Interviewer: How does the starting design sit on its target, an ArsR family DNA-binding transcriptional regulator from Thermomonosporaceae?

The 63-residue minibinder: SSSLKELFKLVVKLAKETDSKNQKKFIKIAESLAKLAKIMGKSDSKEMEEILKDFKKLKKKIS

The target: MTESTTEPAGGPVDAACGPDDGAAECGPAAVQLGPGAREFLKALASEQRQQMLELFAGGIELTVGTVAERLGIAQPTASQQLALLRRVGLLTSRKDGKQVHYRIDATAVERSLSELQNYLRTCCPPERR

Co-folded model of the target and the binder:
């Protein structure tokens, strides 16, 4: 007694289009989500990093020490997390003497959002009508 | 208009059109974009309010 297994010839079964991993090329133009936009999306989806980002609402600048205090975490931990958010294009920083101030990087955010939009339109086109 | 609004609109539309397996992923992304819009002060436009209303209706139907 052997039940027939329905296996697609020559290829994997297509899952519905998802926003997860854009490393593979897709669509007729071989569109690929750039590594910066991919990391931006991963960071934005993290609840812990969303809580940190909320501190910067209104476009304010905060130091590492203030972020650590408001979140109740050690300064080295806050420094590491803030540097990650800067690397992925959510925050930017500037030196003011001995201190580093962080804020939302609106320009980098817009660039990353445009890349994600282009990727999803190409690889996950919405149904028309 | 801004890339944030356009992406949020696209993700909400995709969440409505996809199967249940990917729907939760798109909803999670939409929730993150809504929070980002609030953080950046971009949630006040009439278009954004309409998209947020549609998103809330979608979440109610799924829960």
């Amino acid at each position: 007694m052997t039940e027939s297994t329905t296996e697609p010839a020559g290829g994997p079964v297509d899952a519905a289009c998802g926003p997860d991993d854009g490393a593979a090329e897709c669509g007729p133009a071989a569109v690929q989500l750039g590594p910066g936009a991919r990391e931006f999306l991963k960071a934005l989806a993290s609840e812990q990093r969303q809580q940190m980002l909320e501190l910067f609402a209104g476009g304010i600048e905060l130091t590492v020490g203030t972020v650590a205090e408001r979140l109740g975490i050690a300064q080295p931990t806050a420094s590491q997390q803030l540097a990650l958010l800067r690397r992925v294009g959510l925050l930017t920083s500037r030196k003011d003497g001995k201190q580093v101030h962080y804020r939302i990087d609106a320009t980098a955010v817009e660039r990353s959002l445009s890349e994600l939009q282009n990727y999803l339109r190409t690889c996950c086109p919405p149904e028309r009508r | 208009s801004s890339s944030l609004k356009e992406l949020f609109k696209l993700v909400v539309k995709l969440a409505k059109e996809t199967d249940s397996k990917n729907q939760k992923k798109f909803i999670k992304i939409a929730e993150s974009l809504a929070k980002l819009a609030k953080i950046m002060g971009k949630s006040d436009s009439k278009e954004m309010e309409e998209i947020l209303k549609d998103f809330k209706k979608l979440k109610k139907k799924i829960s």

Designer: Binder helix 1 lays L4, L7, L10 and L14 along the target's L113 to P126 stretch. Helix 2 sets I29 and L36 against target L41 and L44, and I39 and M40 around target I104. Every structure here, like every gain, loss or tie, is computed rather than measured.

Interviewer: Does the E6R, S32P variant bind more tightly than the starting design?

Designer: Binder E6 grazes target Q117 and R121, while S32 hydrogen-bonds to target Q50 and the L44 backbone. The prediction is less tightly. R6 grazes only Q117, and P32 touches L44 without either hydrogen bond. Losing the hydroxyl may matter, though this pair cannot separate the substitutions.

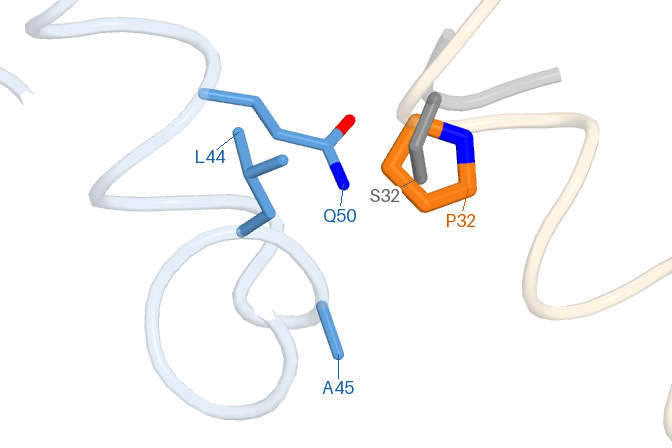
S32P beside target L44, A45 and Q50, with the old side chain gray, the new one orange and target residues blue. Dashes in these pictures mark polar contacts in a single prediction; the text goes by what most predictions agree on, which may be fewer bonds.

Interviewer: After K13L, how well does this binder bind?

Designer: Binder K13 rests against target P126. The variant is predicted to bind better, and becomes the running best. Leucine keeps that contact, and probably suits the nonpolar proline ring better than charged lysine does.

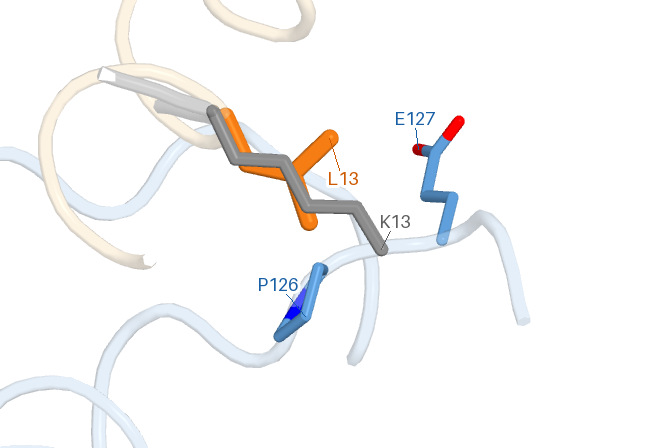
K13L beside target P126 and E127.

Interviewer: Predict the consequence of L7V for target engagement.

Designer: Binder L7 nestles against target L113, L116 and Q117. I expect stronger engagement, so L7V carries forward. Valine touches the same residues, leaving the gain unexplained by contacts alone.

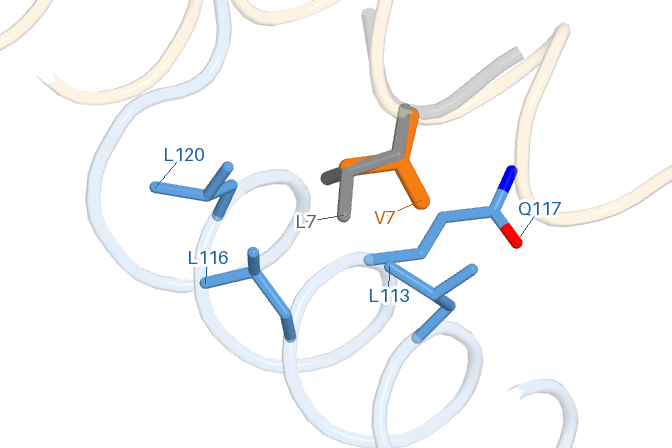
L7V among target L113, L116, Q117 and L120.

Interviewer: Can S3T with M40G be regarded as beneficial?

Designer: Binder S3 hydrogen-bonds to target E110 and S114, and M40 lies against target I104, A106 and V109. The pair is predicted to be severely detrimental, with no reliable placement on the target. Glycine could empty a hydrophobic contact and loosen the helix, but threonine may contribute too.

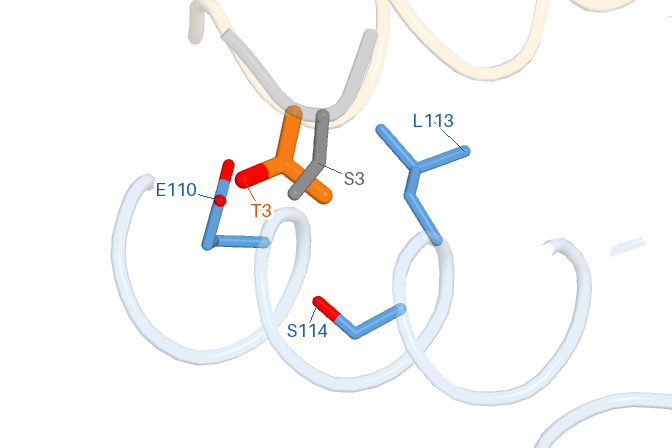
S3T, overlaid on the earlier design's pose, near target E110, L113 and S114.

Interviewer: Does K28G gain or lose affinity compared with the running best?

Designer: Binder K28 only brushes target A45. Predicted affinity is roughly conserved, and K28 stays. Glycine makes no lasting contact, suggesting that the light touch contributes little.

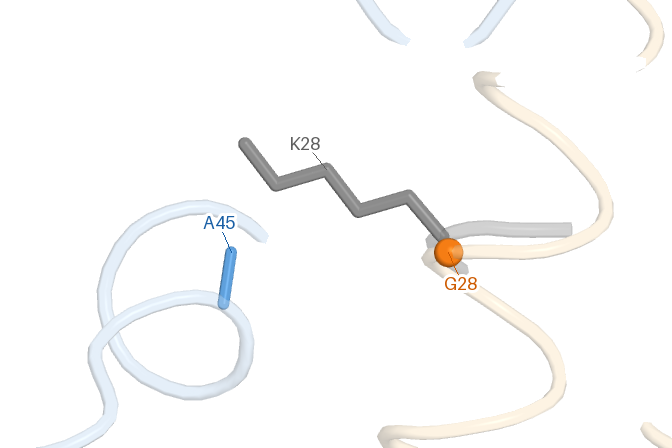
K28G near target A45.

Interviewer: Might I39F make this a weaker binder?

Designer: Binder I39 fits against target L53, E54 and A57. Yes, weaker in the prediction. Phenylalanine keeps L53 and E54 and adds a backbone hydrogen bond to target G58, but loses A57. The ring may fit this patch less neatly.

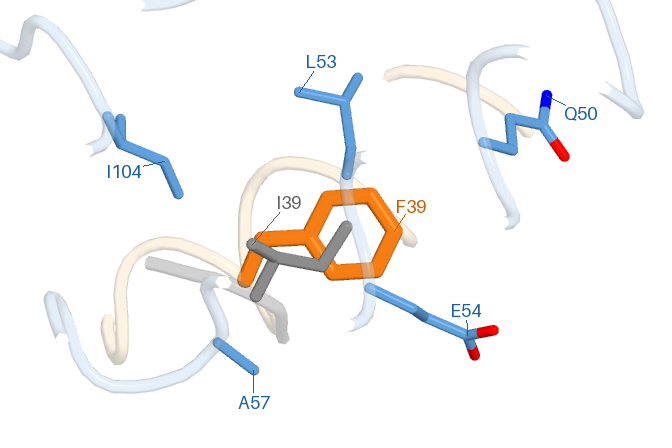
I39F among target L53, E54, A57 and I104.

Interviewer: Does the E6T variant bind more tightly than the running best?

Designer: Binder E6 lies just within reach of target Q117 and R121. No, it is modelled to bind less tightly, although threonine settles against Q117. Both E6T and the earlier E6R remove a negative charge near R121, so an attraction may be lost.

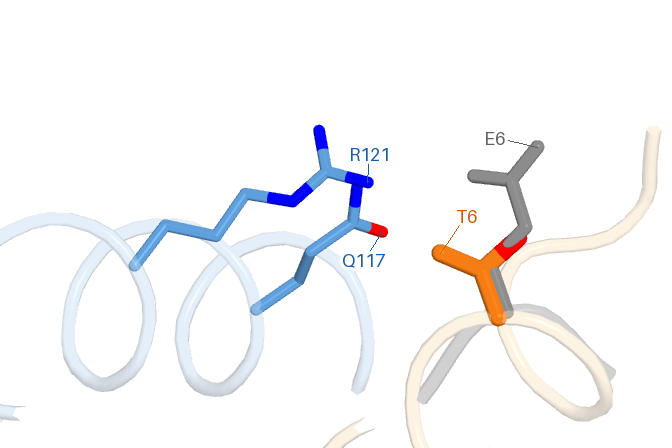
E6T beside target Q117 and R121.

Interviewer: After L10W and L33Y, how well does it bind?

Designer: Binder L10 contacts target L120 and P126, while L33 skims target L113. It is expected to bind far less well, and no dependable pose emerges. Larger aromatics may crowd the interface or the binder's core, though neither can be singled out.

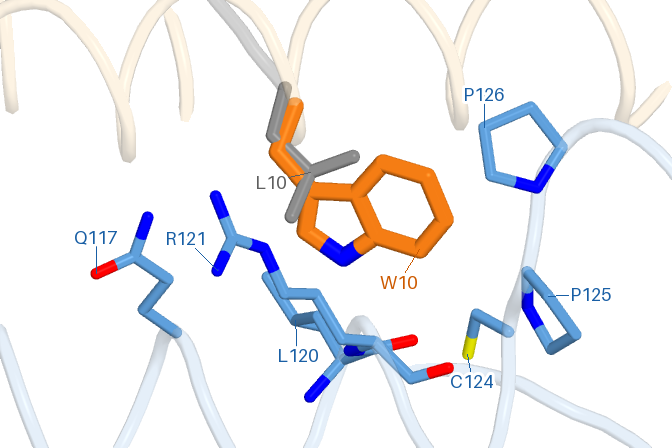
L10W, overlaid on the earlier design's pose, near target L120, R121 and P126.

Interviewer: Predict the consequence of S3R with L14N.

Designer: Binder S3 hydrogen-bonds to target E110 and S114, and L14 leans on target L120 and C124. Predicted engagement is stronger, and both join the running best. R3 stretches along target E110, L113 and S114, forming a salt bridge with E110 and a hydrogen bond with Q117. N14 only grazes target C17 and C124, while binder F26 reaches L120. Arginine plausibly helps, but neither substitution appears alone.

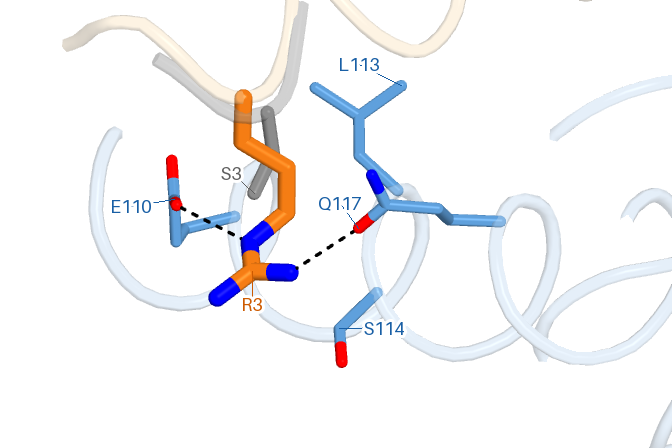
S3R beside target E110, L113, S114 and Q117.

Interviewer: Can R3P with L36S be regarded as beneficial?

Designer: Binder R3 holds that network around target E110, and L36 covers target L44. The pair is computed to be highly detrimental, leaving the binding pose uncertain. Proline cannot form the salt bridge and serine offers little hydrophobic surface, so either or both could be responsible.

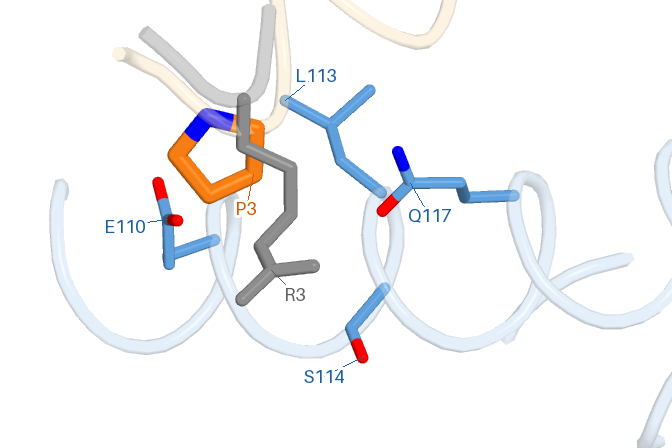
R3P, overlaid on the earlier design's pose, near target E110, L113, S114 and Q117.

Interviewer: Does the N22Y, I39E variant gain or lose affinity?

Designer: Binder N22 lightly touches target C17 and G18, and I39 meets target L53, E54 and A57. Predicted affinity falls sharply, with no trustworthy pose. Glutamate may be unwelcome beside nonpolar L53 and acidic E54, although tyrosine's share is unknown.

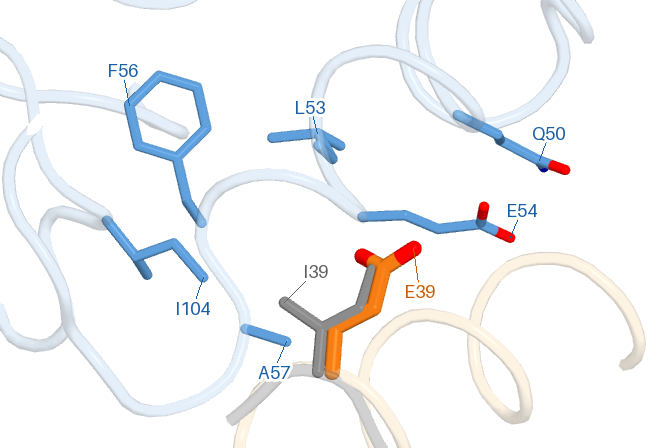
I39E near target L53, E54, A57 and I104.

Interviewer: Might S32P alone make this a weaker binder?

Designer: Binder S32 touches target L44 and hydrogen-bonds to its backbone. Yes, I expect a weaker binder. Proline keeps the touch without the bond, while binder L36 loses L44 and binder F26 loses target L120. The missing hydroxyl and a distorted helix could explain both S32P variants.

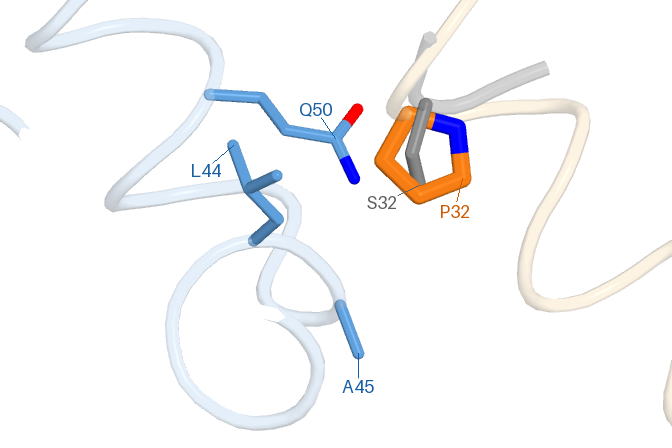
S32P beside target L44, A45 and Q50.

Interviewer: Does the E17R variant bind more tightly than the running best?

Designer: Binder E17 scarcely reaches target P126. The prediction is about as tightly, so E17 stays. Arginine lies against P126 and hydrogen-bonds to the target backbone at C124 and P125. Bonds so near the chain's end may be too exposed to add much.

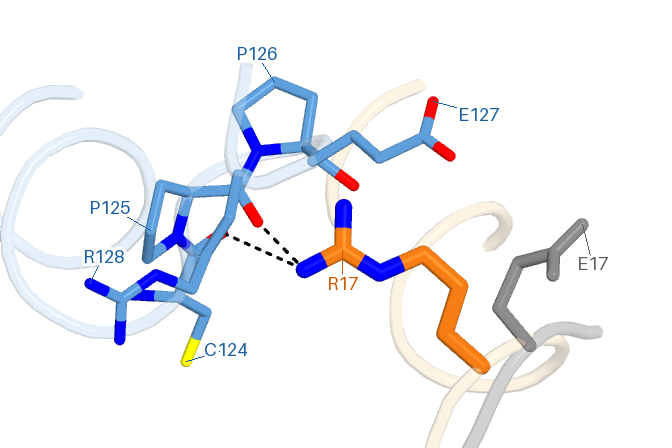
E17R near target C124, P125 and P126.

Interviewer: After L4D, how well does it bind?

Designer: Binder L4 sits against target L113. The variant is predicted to bind less well. Aspartate gives up that hydrophobic contact and lands near target E110, where the like charges probably repel.

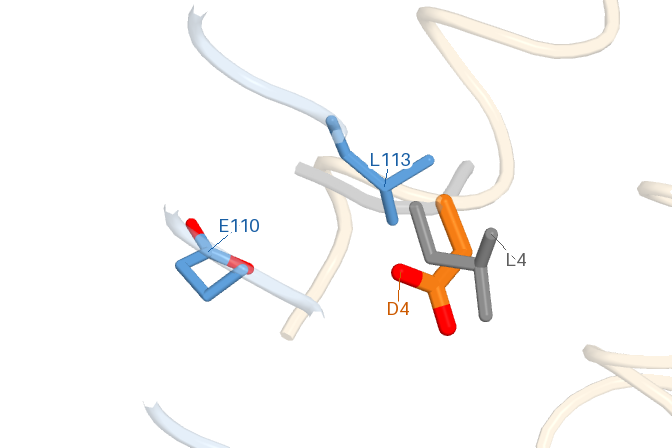
L4D beside target E110 and L113.

Interviewer: Predict the consequence of L4Y.

Designer: Again the starting point is binder L4 against target L113. I expect essentially unchanged engagement, so leucine remains. Tyrosine keeps L113 and reaches target V109, but binder M40 loses V109 and binder K35 loses its packing against target Q50. These shifts may cancel.

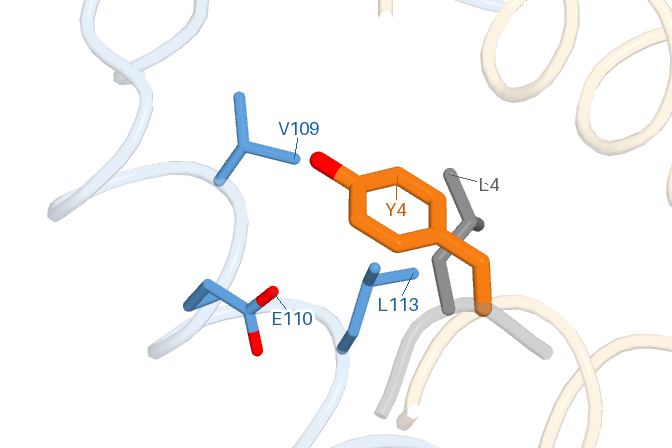
L4Y beside target V109, E110 and L113.

Interviewer: Can D19G be regarded as beneficial?

Designer: Binder D19 sits in a loop without persistent target contact. The substitution is predicted to be inconsequential and is not kept. The glycine backbone hydrogen-bonds to target D14, and binder E17 gains contacts with target P126 and E127. These peripheral interactions apparently count for little.

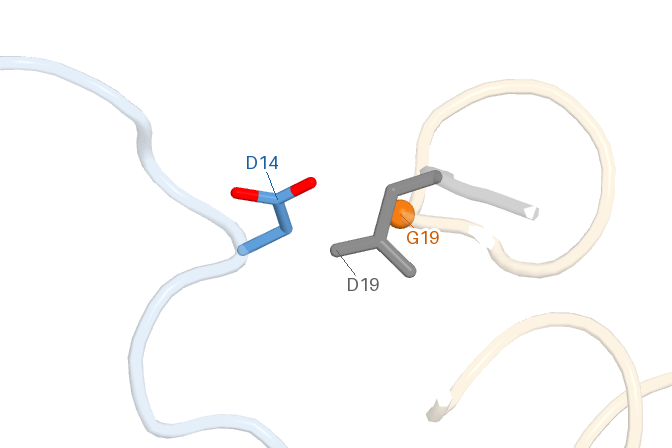
D19G near target D14.

Interviewer: Does E17K gain or lose affinity?

Designer: Binder E17 just brushes target P126. Modelled affinity is about the same, so the running best stands. Lysine rests against target E127. As with arginine, the position seems indifferent to charge reversal.

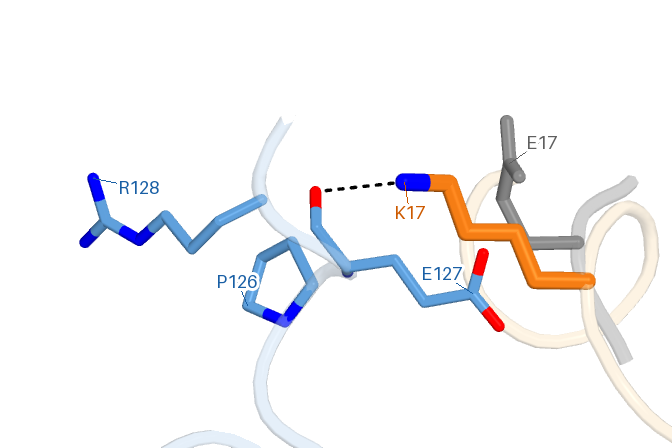
E17K near target P126, E127 and R128.

Interviewer: Which design comes out best overall?

Designer: The one carrying S3R, L7V, K13L and L14N, predicted to bind far better than the start, with a confidently modelled interface: SSRLKEVFKLVVLNAKETDSKNQKKFIKIAESLAKLAKIMGKSDSKEMEEILKDFKKLKKKIS

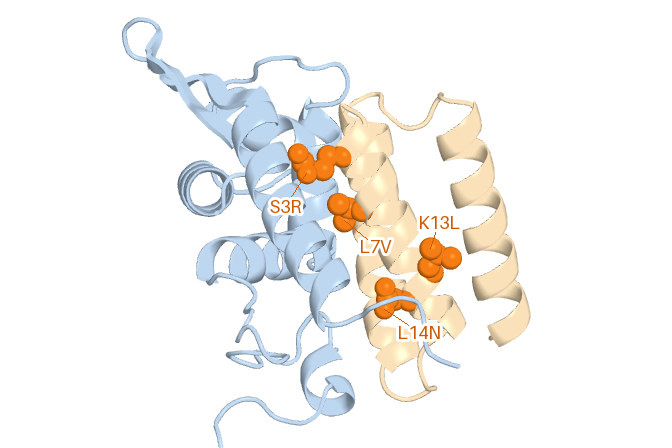
The final complex, with the target pale blue, the binder pale orange and side chains that differ from the start as orange spheres.

Interviewer: What does this target want from a binder?

Designer: The predictions favor hydrophobic helix faces edged with polar contacts. On binder helix 1, that means leucine or tyrosine at 4 and valine at 7 against target L113, leucine at 10 against target L120, glutamate at 6 and leucine at 13. Arginine at 3, reaching target E110, is favored together with asparagine at 14.

On helix 2, nonpolar F26, I29, L36, I39 and M40 carry the packing. Binder S32 bonds to the target's L44 backbone, K25 pairs with target D20, and K35 bonds to target Q50, although positions 25, 26, 29 and 35 are never varied.

The predictions disfavor aspartate at binder position 4, threonine at 6, proline at 32 and phenylalanine at 39. Paired substitutions also suggest caution with proline at 3, aromatics at 10, 22 and 33, acid at 39, and shrinking 36 or 40. Extra contacts from 17 and 19 bring no clear predicted gain, so the priority is a close fit across the central hydrophobic surface.